The target is a bacterial DUF86 domain-containing protein.

Target sequence: MNSNNIQLLKENIEAMDSAIRWLKRSYGICNQIGIKTDYTDEEYDAFETLTSRYARAIDLIVRKVLRTIDIVLFEQPGTLIDTVNRAERRGLIDSVSELRTMTDLRNEIAHDYIKADLVETFENTLNQTPKIIALAKRIEDYVAHHAQISS

Starting minibinder: GHSSALSAERKEAMMDMLEDLLEDLQRDKAYLERQAAESNDEEERELLMEFADFLQDDMEELRELMEELREAMEEQQ

Predicted structure:
């Protein structure tokens, strides 16, 4: 693989970084609001924004950035499960189950905007957001320290 | 009017986010297909096309999620 695939990885990391900046902004706001039983319209909009930005960030990481790392490193293409297993071996996540929890929450967010268990979705999103921010940082450090990618 | 009254707007925003992701994946897929068509290395062409096929699988998963979300929205009204 050559410089064209490295350029694609750089573009996907830039998109991830942008999504992470917006996610961090929403996290700060929602963390100050906290988990409640009743929200003002503004508070509810803030949490909705957090869940949307969370879902975008995890999709960019898993479906674009991790796959593009595999391309640049000449890994055999595979299923999403193969990509997740490689991320664990690279030290980007502690276990496959952590990334599965992140993607399961993304699916819950997509299905479940109305139910009373939105509080559970909001709390789970607050709990997972720092982990996704940490994952993005590990990806950047990984890319910066691998000669095949950083040159 | 509070959280439940705004649910349709939030569902539309999530659908828009998923549509944007689909467009992003289509661009990546098209990029890989173009790189494969321009490559003189048969093994590289096969690898890039296999990655493009897996991006297509990812896009199909997102479309299925979007359909599930659309069905859930319709079941409410």
């Amino acid at each position: 693989m050559n410089s064209n695939n490295i350029q694609l990885l750089k573009e996907n990391i830039e998109a991830m970084d942008s999504a992470i900046r917006w996610l961090k902004r929403s996290y700060g706001i929602c963390n100050q609001i906290g988990i409640k039983t009743d929200y003002t319209d503004e508070e509810y909009d803030a949490f909705e924004t957090l869940t949307s930005r969370y879902a975008r960030a995890i999709d960019l990481i898993v479906r674009k950035v991790l796959r593009t790392i595999d391309i640049v490193l000449f890994e055999q293409p595979g299923t999403l499960i193969d990509t997740v297993n490689r991320a664990e071996r690279r030290g980007l996540i502690d276990s496959v189950s952590e990334l599965r929890t992140m993607t399961d929450l993304r699916n819950e967010i997509a299905h479940d905007y109305i139910k009373a268990d939105l509080v559970e979705t909001f709390e789970n999103t607050l709990n997972q957001t720092p982990k996704i921010i940490a994952l993005a940082k590990r990806i950047e450090d990984y890319v910066a320290h691998h000669a095949q990618i950083s040159s | 009017g509070h959280s439940s009254a705004l649910s349709a707007e939030r569902k539309e925003a999530m659908m828009d986010m998923l549509e944007d992701l689909l467009e992003d994946l289509q661009r990546d897929k098209a990029y890989l297909e173009r790189q494969a068509a321009e490559s003189n290395d048969e093994e590289e062409r096969e690898l890039l096309m296999e990655f493009a096929d897996f991006l297509q699988d990812d896009m199909e998963e997102l479309r299925e999620l979007m359909e599930e979300l659309r069905e859930a929205m319709e079941e409410q009204q």

Every structure and outcome here reflects a computed view of the interface, not a laboratory measurement.

The first round puts phenylalanine in place of the binder's Lys11, which lies against target Tyr113 and Ile114, and alanine in place of Leu25, which rests on target Arg63 and Lys64. With the starting design as the baseline, the pair lowers predicted affinity. No reliable pose emerges, though alanine may be too small to cover what leucine did.

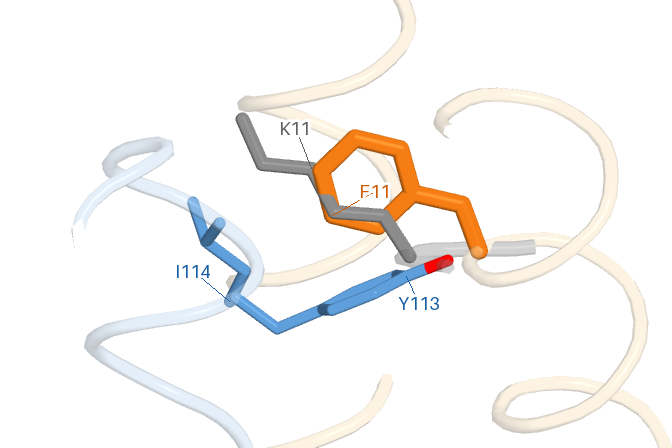
Phenylalanine (orange) in place of binder Lys11 (gray), with target Tyr113 and Ile114 (blue). These views use one predicted model apiece and draw its polar contacts as dashes; the discussion ignores those that don't recur across predictions.

Round two tries glutamate in place of Asp20, arginine in place of Leu47 and isoleucine in place of Leu62. Leu47 sits on target Phe74 and Pro77, while Asp20 and Leu62 only graze target Arg56 and Arg106, respectively. The predicted effect on binding is strongly positive, and this design becomes the incumbent. The longer Glu20 forms a salt bridge with target Arg56, and Arg47 keeps the packing while hydrogen-bonding to the backbone of target Ile71 and Glu75. Either could explain the gain.

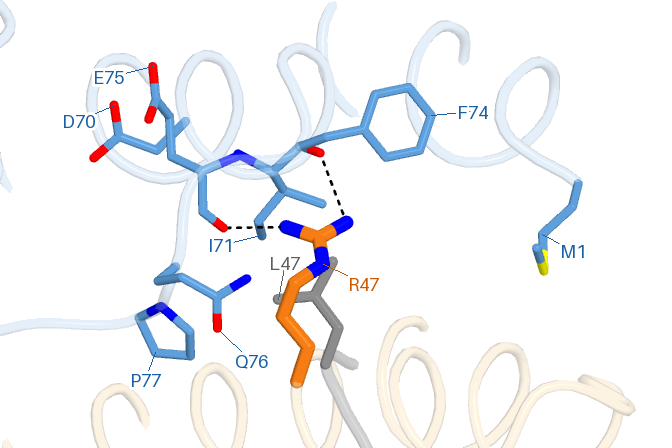
Arginine in place of Leu47, with target Ile71, Phe74, Glu75 and Pro77.

Next come lysine in place of Asp28, tyrosine in place of Phe51 and valine in place of the peripheral Ile62. Asp28 bonds to target Asn12 and Lys64; Phe51 covers target Asp70, Ile71, Gln76 and Pro77. This variant is predicted to bind far more loosely. It cannot be placed reliably, but repulsion between Lys28 and target Lys64 is a plausible cause.

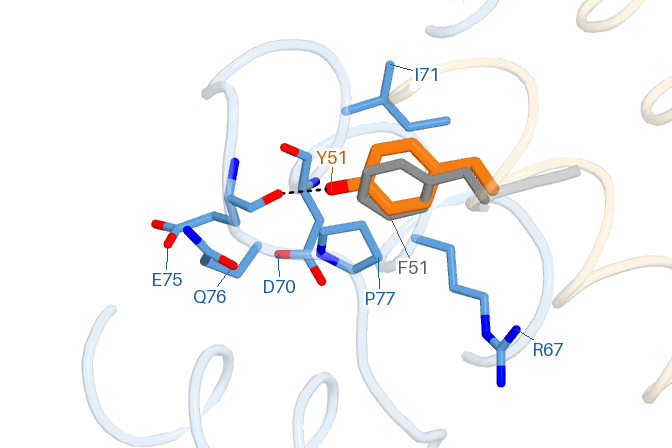
Tyrosine in place of Phe51, with target Asp70, Ile71 and Pro77.

Round four puts alanine in place of Arg47, on the target's Phe74–Pro77 loop, and phenylalanine in place of Asp58, which pairs with target Arg63 and Arg67. Against the incumbent, predicted affinity falls sharply. There is no dependable pose, perhaps because both substitutions strip polar anchors from the binder's second helix.

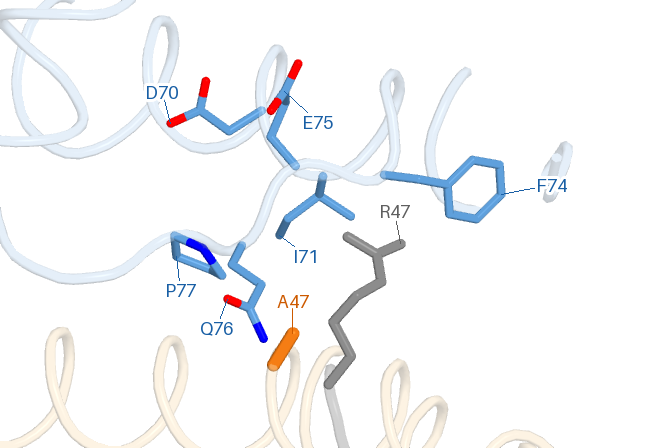
Alanine in place of Arg47, with target Phe74, Glu75 and Pro77.

Round five has isoleucine in place of Arg10, serine in place of Met14 and leucine in place of Glu50. Arg10 forms salt bridges with target Asp45 and Glu48, Met14 touches target Tyr113, and Glu50 touches target Pro77. The computed effect is negative. Leu50 keeps its contact, but the bridges disappear and Ser14 hardly reaches the target. Lost bulk at position 14 may be responsible.

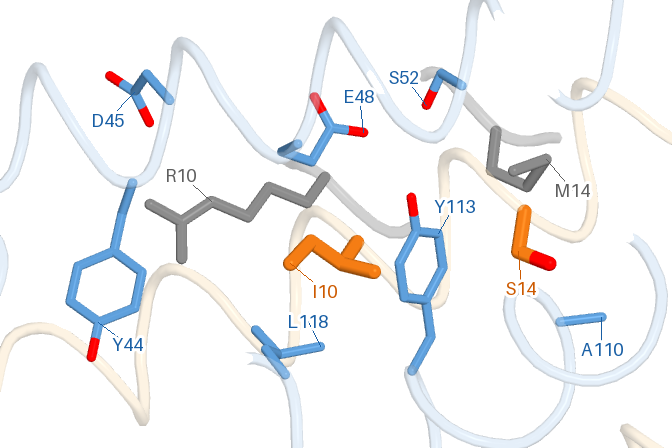
Isoleucine and serine in place of Arg10 and Met14, with target Asp45, Glu48 and Tyr113.

Round six combines glutamine in place of Glu44, which brushes target Asn5, lysine in place of Phe51, on target Ile71 and Pro77, and alanine in place of Asp58, partner to target Arg63 and Arg67. Binding is expected to be much looser, and no trustworthy pose results. Putting a charge on a nonpolar patch while removing salt bridges is probably costly.

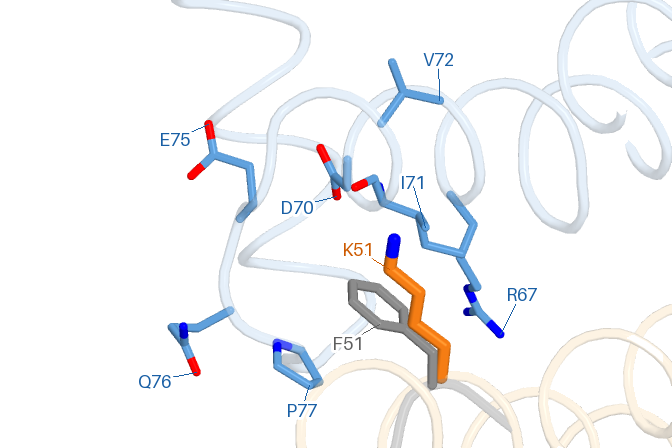
Lysine in place of Phe51, overlaid on the incumbent's pose, with target Ile71 and Pro77.

Round seven tries isoleucine in place of Leu69 and threonine in place of Ala72, both against target Ile114. Relative to the incumbent, they lower predicted affinity. The contacts persist and offer no explanation, although beta-branched residues generally suit helices less well.

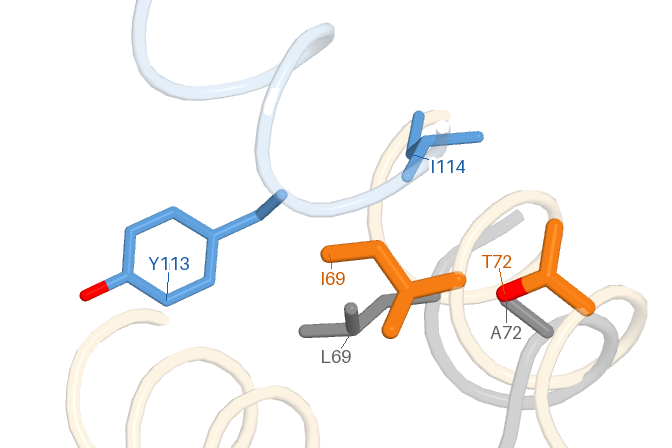
Isoleucine and threonine in place of Leu69 and Ala72, with target Tyr113 and Ile114.

Round eight puts proline in place of Leu6, a loop residue with no settled partner, phenylalanine in place of Met14, on target Tyr113, and leucine in place of Glu68, on target Ile114. The modelled effect is positive, and all three are kept. Pro6 nestles against target Tyr113, Ala116 and Leu118, Phe14 spans target Ser52, Ala110 and Tyr113, and Leu68 stays on Ile114. Broader nonpolar packing is the likely benefit.

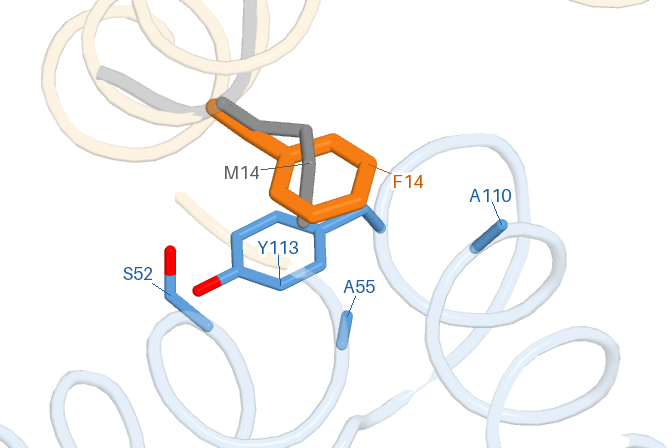
Phenylalanine in place of Met14, with target Ser52, Ala110 and Tyr113.

Round nine pairs arginine in place of Lys11, now bonded to the backbone of target Tyr113, with tyrosine in place of Phe51, over target Ile71 and Pro77. The design is predicted to bind more tightly, and both carry forward. Arg11 hydrogen-bonds to the target backbone at Tyr113 and Ile114, and Tyr51 does so at Glu75; either may help. Tyrosine was therefore probably not the main trouble in round three.

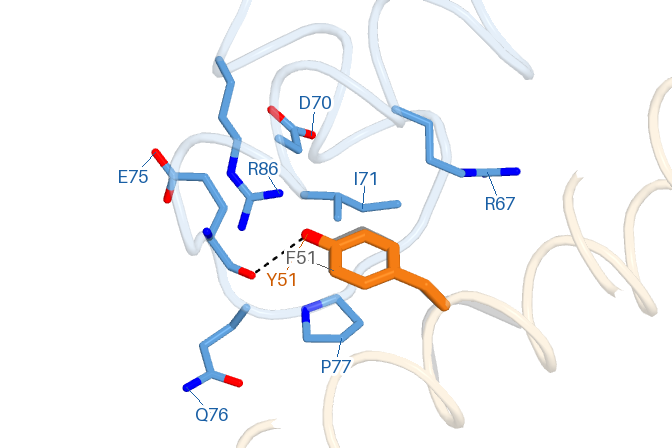
Tyrosine in place of Phe51, with target Arg67, Ile71, Glu75 and Pro77.

Round ten brings glycine in place of Arg10, partner to target Asp45 and Glu48, threonine in place of Leu21, on target Asp59, and glutamine in place of the binder's own Arg63, which has no lasting contact. Together they raise predicted affinity and join the incumbent. Thr21 hydrogen-bonds to target Arg56. Gly10 gives up the salt bridges, but binder Ser4, Ala5 and Ser7 gain hydrogen bonds to target Leu118, Tyr44 and Glu48, respectively. Removing the arginine may let the binder's N-terminal loop settle.

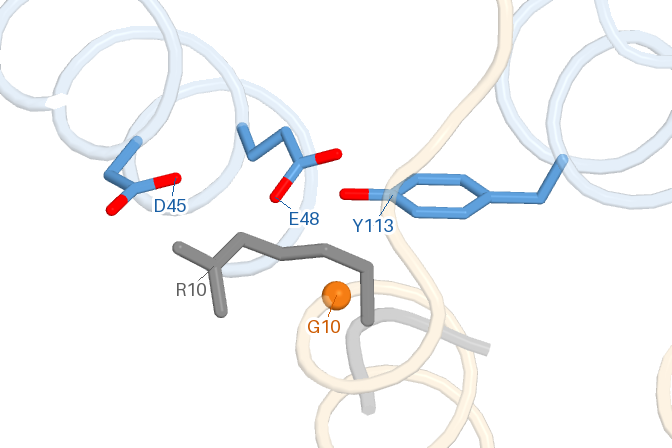
Glycine in place of Arg10, with target Asp45, Glu48 and Tyr113.

Round eleven tries glutamine in place of Tyr31, on target Asn4 and Leu8, phenylalanine in place of Arg47, bonded to target Ile71 and Glu75, and isoleucine in place of Leu65, on target Ala110 and Ile114. The predicted effect is neutral, so the incumbent stands. Gln31 retains target Leu8 and Ile65 retains Ala110. Phe47 covers target Ile71, Phe74 and Pro77, perhaps offsetting the lost hydrogen bonds.

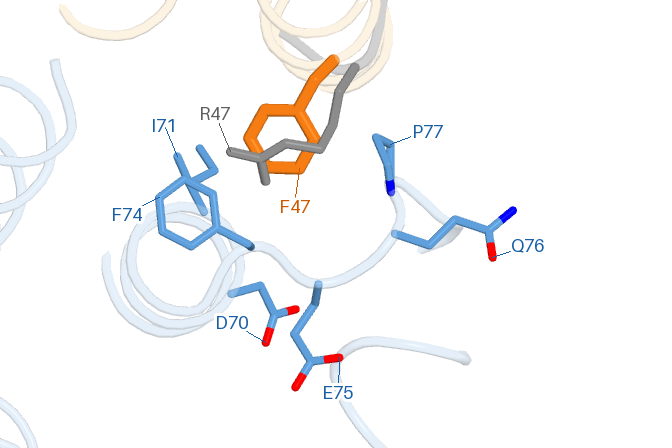
Phenylalanine in place of Arg47, with target Ile71, Phe74 and Pro77.

Round twelve has serine in place of Pro6, proline in place of Asp24 and valine in place of Leu25. On the target, Pro6 meets Tyr113, Ala116 and Leu118, Asp24 meets Arg56 and Lys64, and Leu25 meets Arg63 and Lys64. Modelled binding is far looser, with no credible pose. A mid-helix proline is the obvious suspect, though the other substitutions may also cost packing.

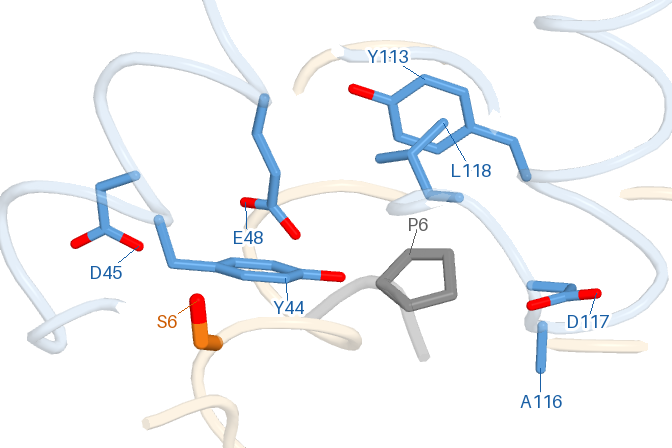
Serine in place of Pro6, overlaid on the incumbent's pose, with target Tyr113, Ala116 and Leu118.

Round thirteen puts tyrosine in place of Ser3 and alanine in place of Leu48, both at the interface's fringe, and glutamine in place of Asp28, partner to target Asn12 and Lys64. Predicted affinity drops below the incumbent's. Gln28 hydrogen-bonds to target Asn12 and Thr68 but cannot form the salt bridge, and binder Ser4 loses its backbone bonds. Both losses may contribute.

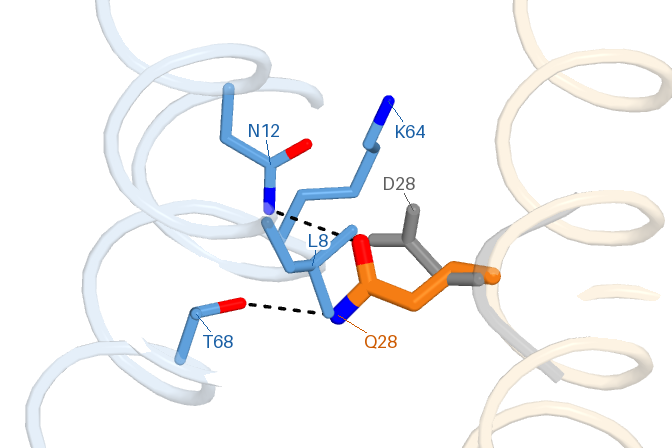
Glutamine in place of Asp28, with target Asn12, Lys64 and Thr68.

Round fourteen tries phenylalanine in place of Leu32, on target Ile71, with leucine in place of Glu50 and lysine in place of Phe54, both on target Pro77. The computed effect is neutral, and none is kept. Leu50 holds its contact and Lys54 only skims the target, while Phe32 also reaches target Leu8, possibly compensating.

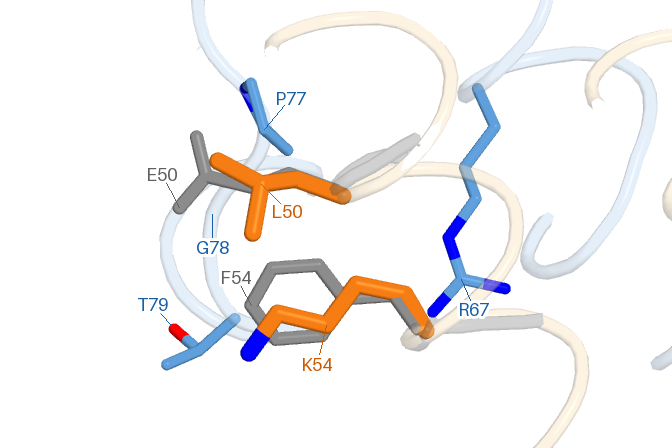
Lysine and leucine in place of Phe54 and Glu50, with target Arg67, Pro77 and Gly78.

Round fifteen brings arginine in place of Ala5, by target Tyr44 and Ala116, histidine in place of Tyr31, by target Asn4 and Leu8, and glutamate in place of Leu65, by target Ala110 and Ile114. The variant is expected to bind much like the incumbent, which stays. Arg5 forms salt bridges with target Asp41, Asp45 and Glu48, Glu65 pairs with target Arg106, and His31 bonds to target Asn5. Desolvation and lost backbone bonds at binder Ser4 may cancel these gains.

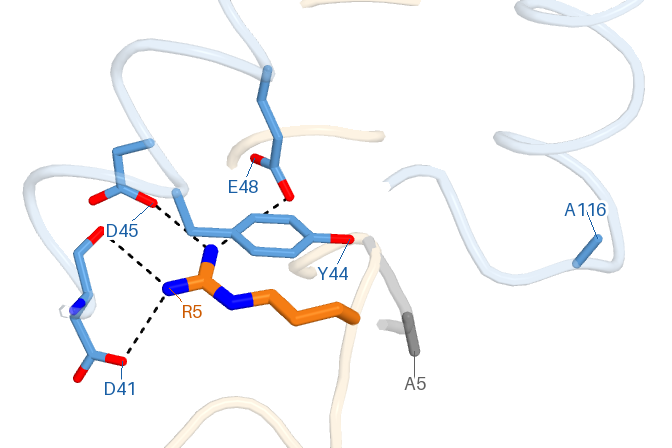
Arginine in place of Ala5, with target Asp41, Tyr44, Asp45 and Glu48.

Round sixteen puts asparagine in place of Leu25, against target Arg63 and Lys64, with arginine in place of Tyr31 and lysine in place of Gln35, both bonded to target Asn4. The set greatly lowers predicted affinity, leaving the pose uncertain. Asparagine may be a poor match for the aliphatic stems of those basic target residues.

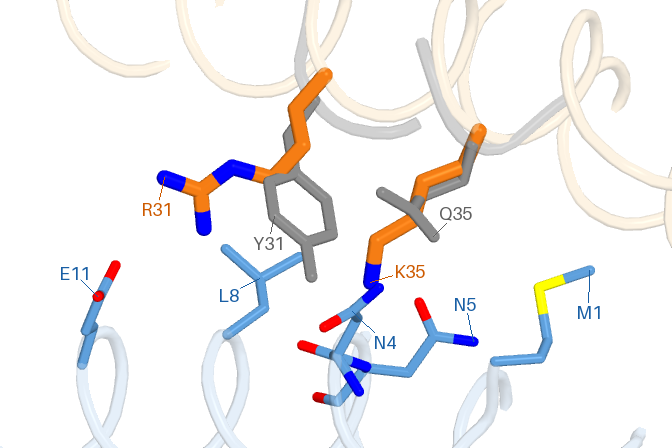
Arginine and lysine in place of Tyr31 and Gln35, overlaid on the incumbent's pose, with target Asn4 and Leu8.

Round seventeen has threonine in place of Arg11 and methionine in place of Arg47, both hydrogen-bonded to target backbone, plus leucine in place of Glu50, on target Pro77. The modelled effect is negative. Met47 and Leu50 still touch Pro77, but the backbone bonds vanish and Thr11 scarcely meets target Tyr113. Since round eleven tolerated losing Arg47, position 11 may matter more here.

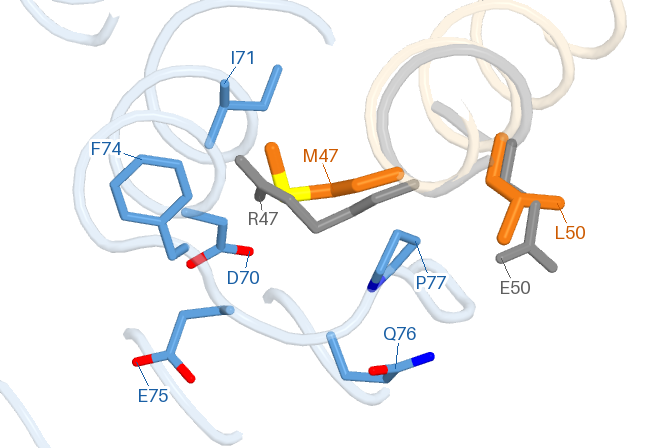
Methionine and leucine in place of Arg47 and Glu50, with target Phe74 and Pro77.

Round eighteen tries arginine in place of Met17, on target Arg56, lysine in place of Glu50, on target Pro77, and aspartate in place of Leu65, on target Ala110 and Ile114. Predicted binding is about as tight as before, and nothing is adopted. Arg17 hydrogen-bonds to target Ser52 but approaches target Arg53, and Asp65 trades packing for a salt bridge with target Arg106, so gains and costs plausibly balance.

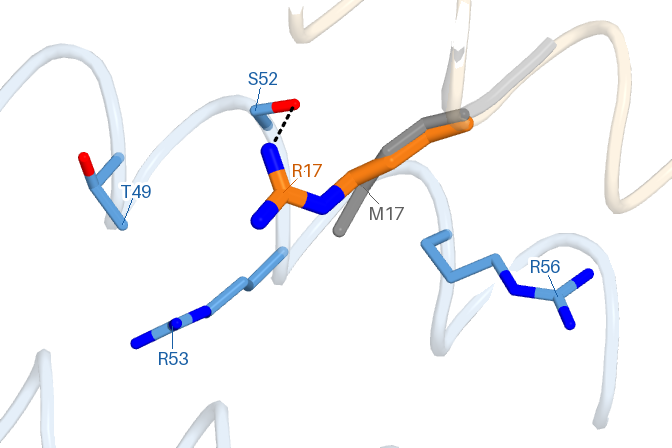
Arginine in place of Met17, with target Ser52, Arg53 and Arg56.

Round nineteen puts leucine in place of Phe14, now against target Ser52, Ala55, Ile109, Ala110 and Tyr113, tyrosine in place of Asp28, paired with target Lys64, and isoleucine in place of Arg47, on the target's Phe74–Pro77 loop. Against the incumbent, predicted affinity falls steeply. Leu14 retains only target Tyr113, Ile47 only Pro77, and Tyr28 bonds to target Thr68 without the salt bridge. Weakening several separate sites at once probably explains the size of the drop.

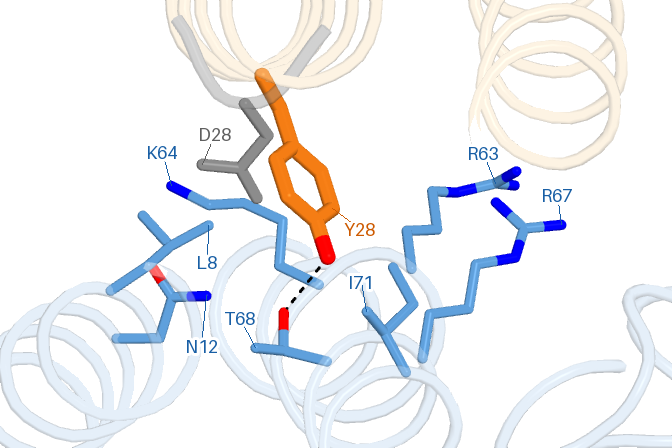
Tyrosine in place of Asp28, with target Leu8, Asn12, Lys64 and Thr68.

The best design is the one from round ten, which carries the substitutions of rounds two, eight, nine and ten and is predicted to bind far better than the start.

Final sequence: GHSSAPSAEGREAFMDMLEETLEDLQRDKAYLERQAAESNDEEERERLMEYADFLQDDMEEIQELMELLREAMEEQQ

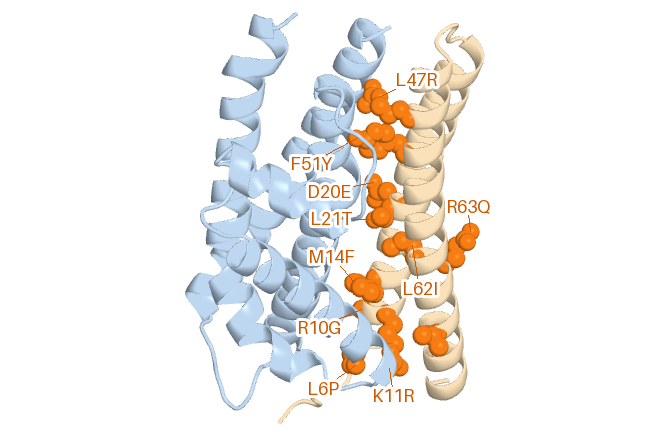
The final complex, with the target pale blue, the binder pale orange and side chains that differ from the start as orange spheres.

The predictions favor a binder that matches the target's basic center with acids and packs against the patches on either side, although grouped substitutions leave each residue's share an inference. In the center, that means binder Glu20 and Asp24 facing target Arg56, Asp28 facing target Lys64, and Asp58 and Glu61 facing target Arg63, with Asp58 also reaching Arg67. Binder Thr21 adds a hydrogen bond, and Leu25 supplies nonpolar cover.

Around target Tyr113 and Ile114, they favor proline at binder position 6, an aromatic ring at 14, arginine at 11 to reach the backbone, and leucines at 68 and 69, with glycine at 10 apparently making room for the binder's loop. Around target Ile71 and Pro77, they favor tyrosine at 51 and arginine, or perhaps phenylalanine, at 47.

Binder positions 31, 50 and 65 accept several chemistries, and extra salt bridges at the edges bring no evident predicted gain. The changes to avoid are losing the acid at 28 or 58, shrinking 11, 14 or 25, charging 51, and putting proline in the middle of the first helix.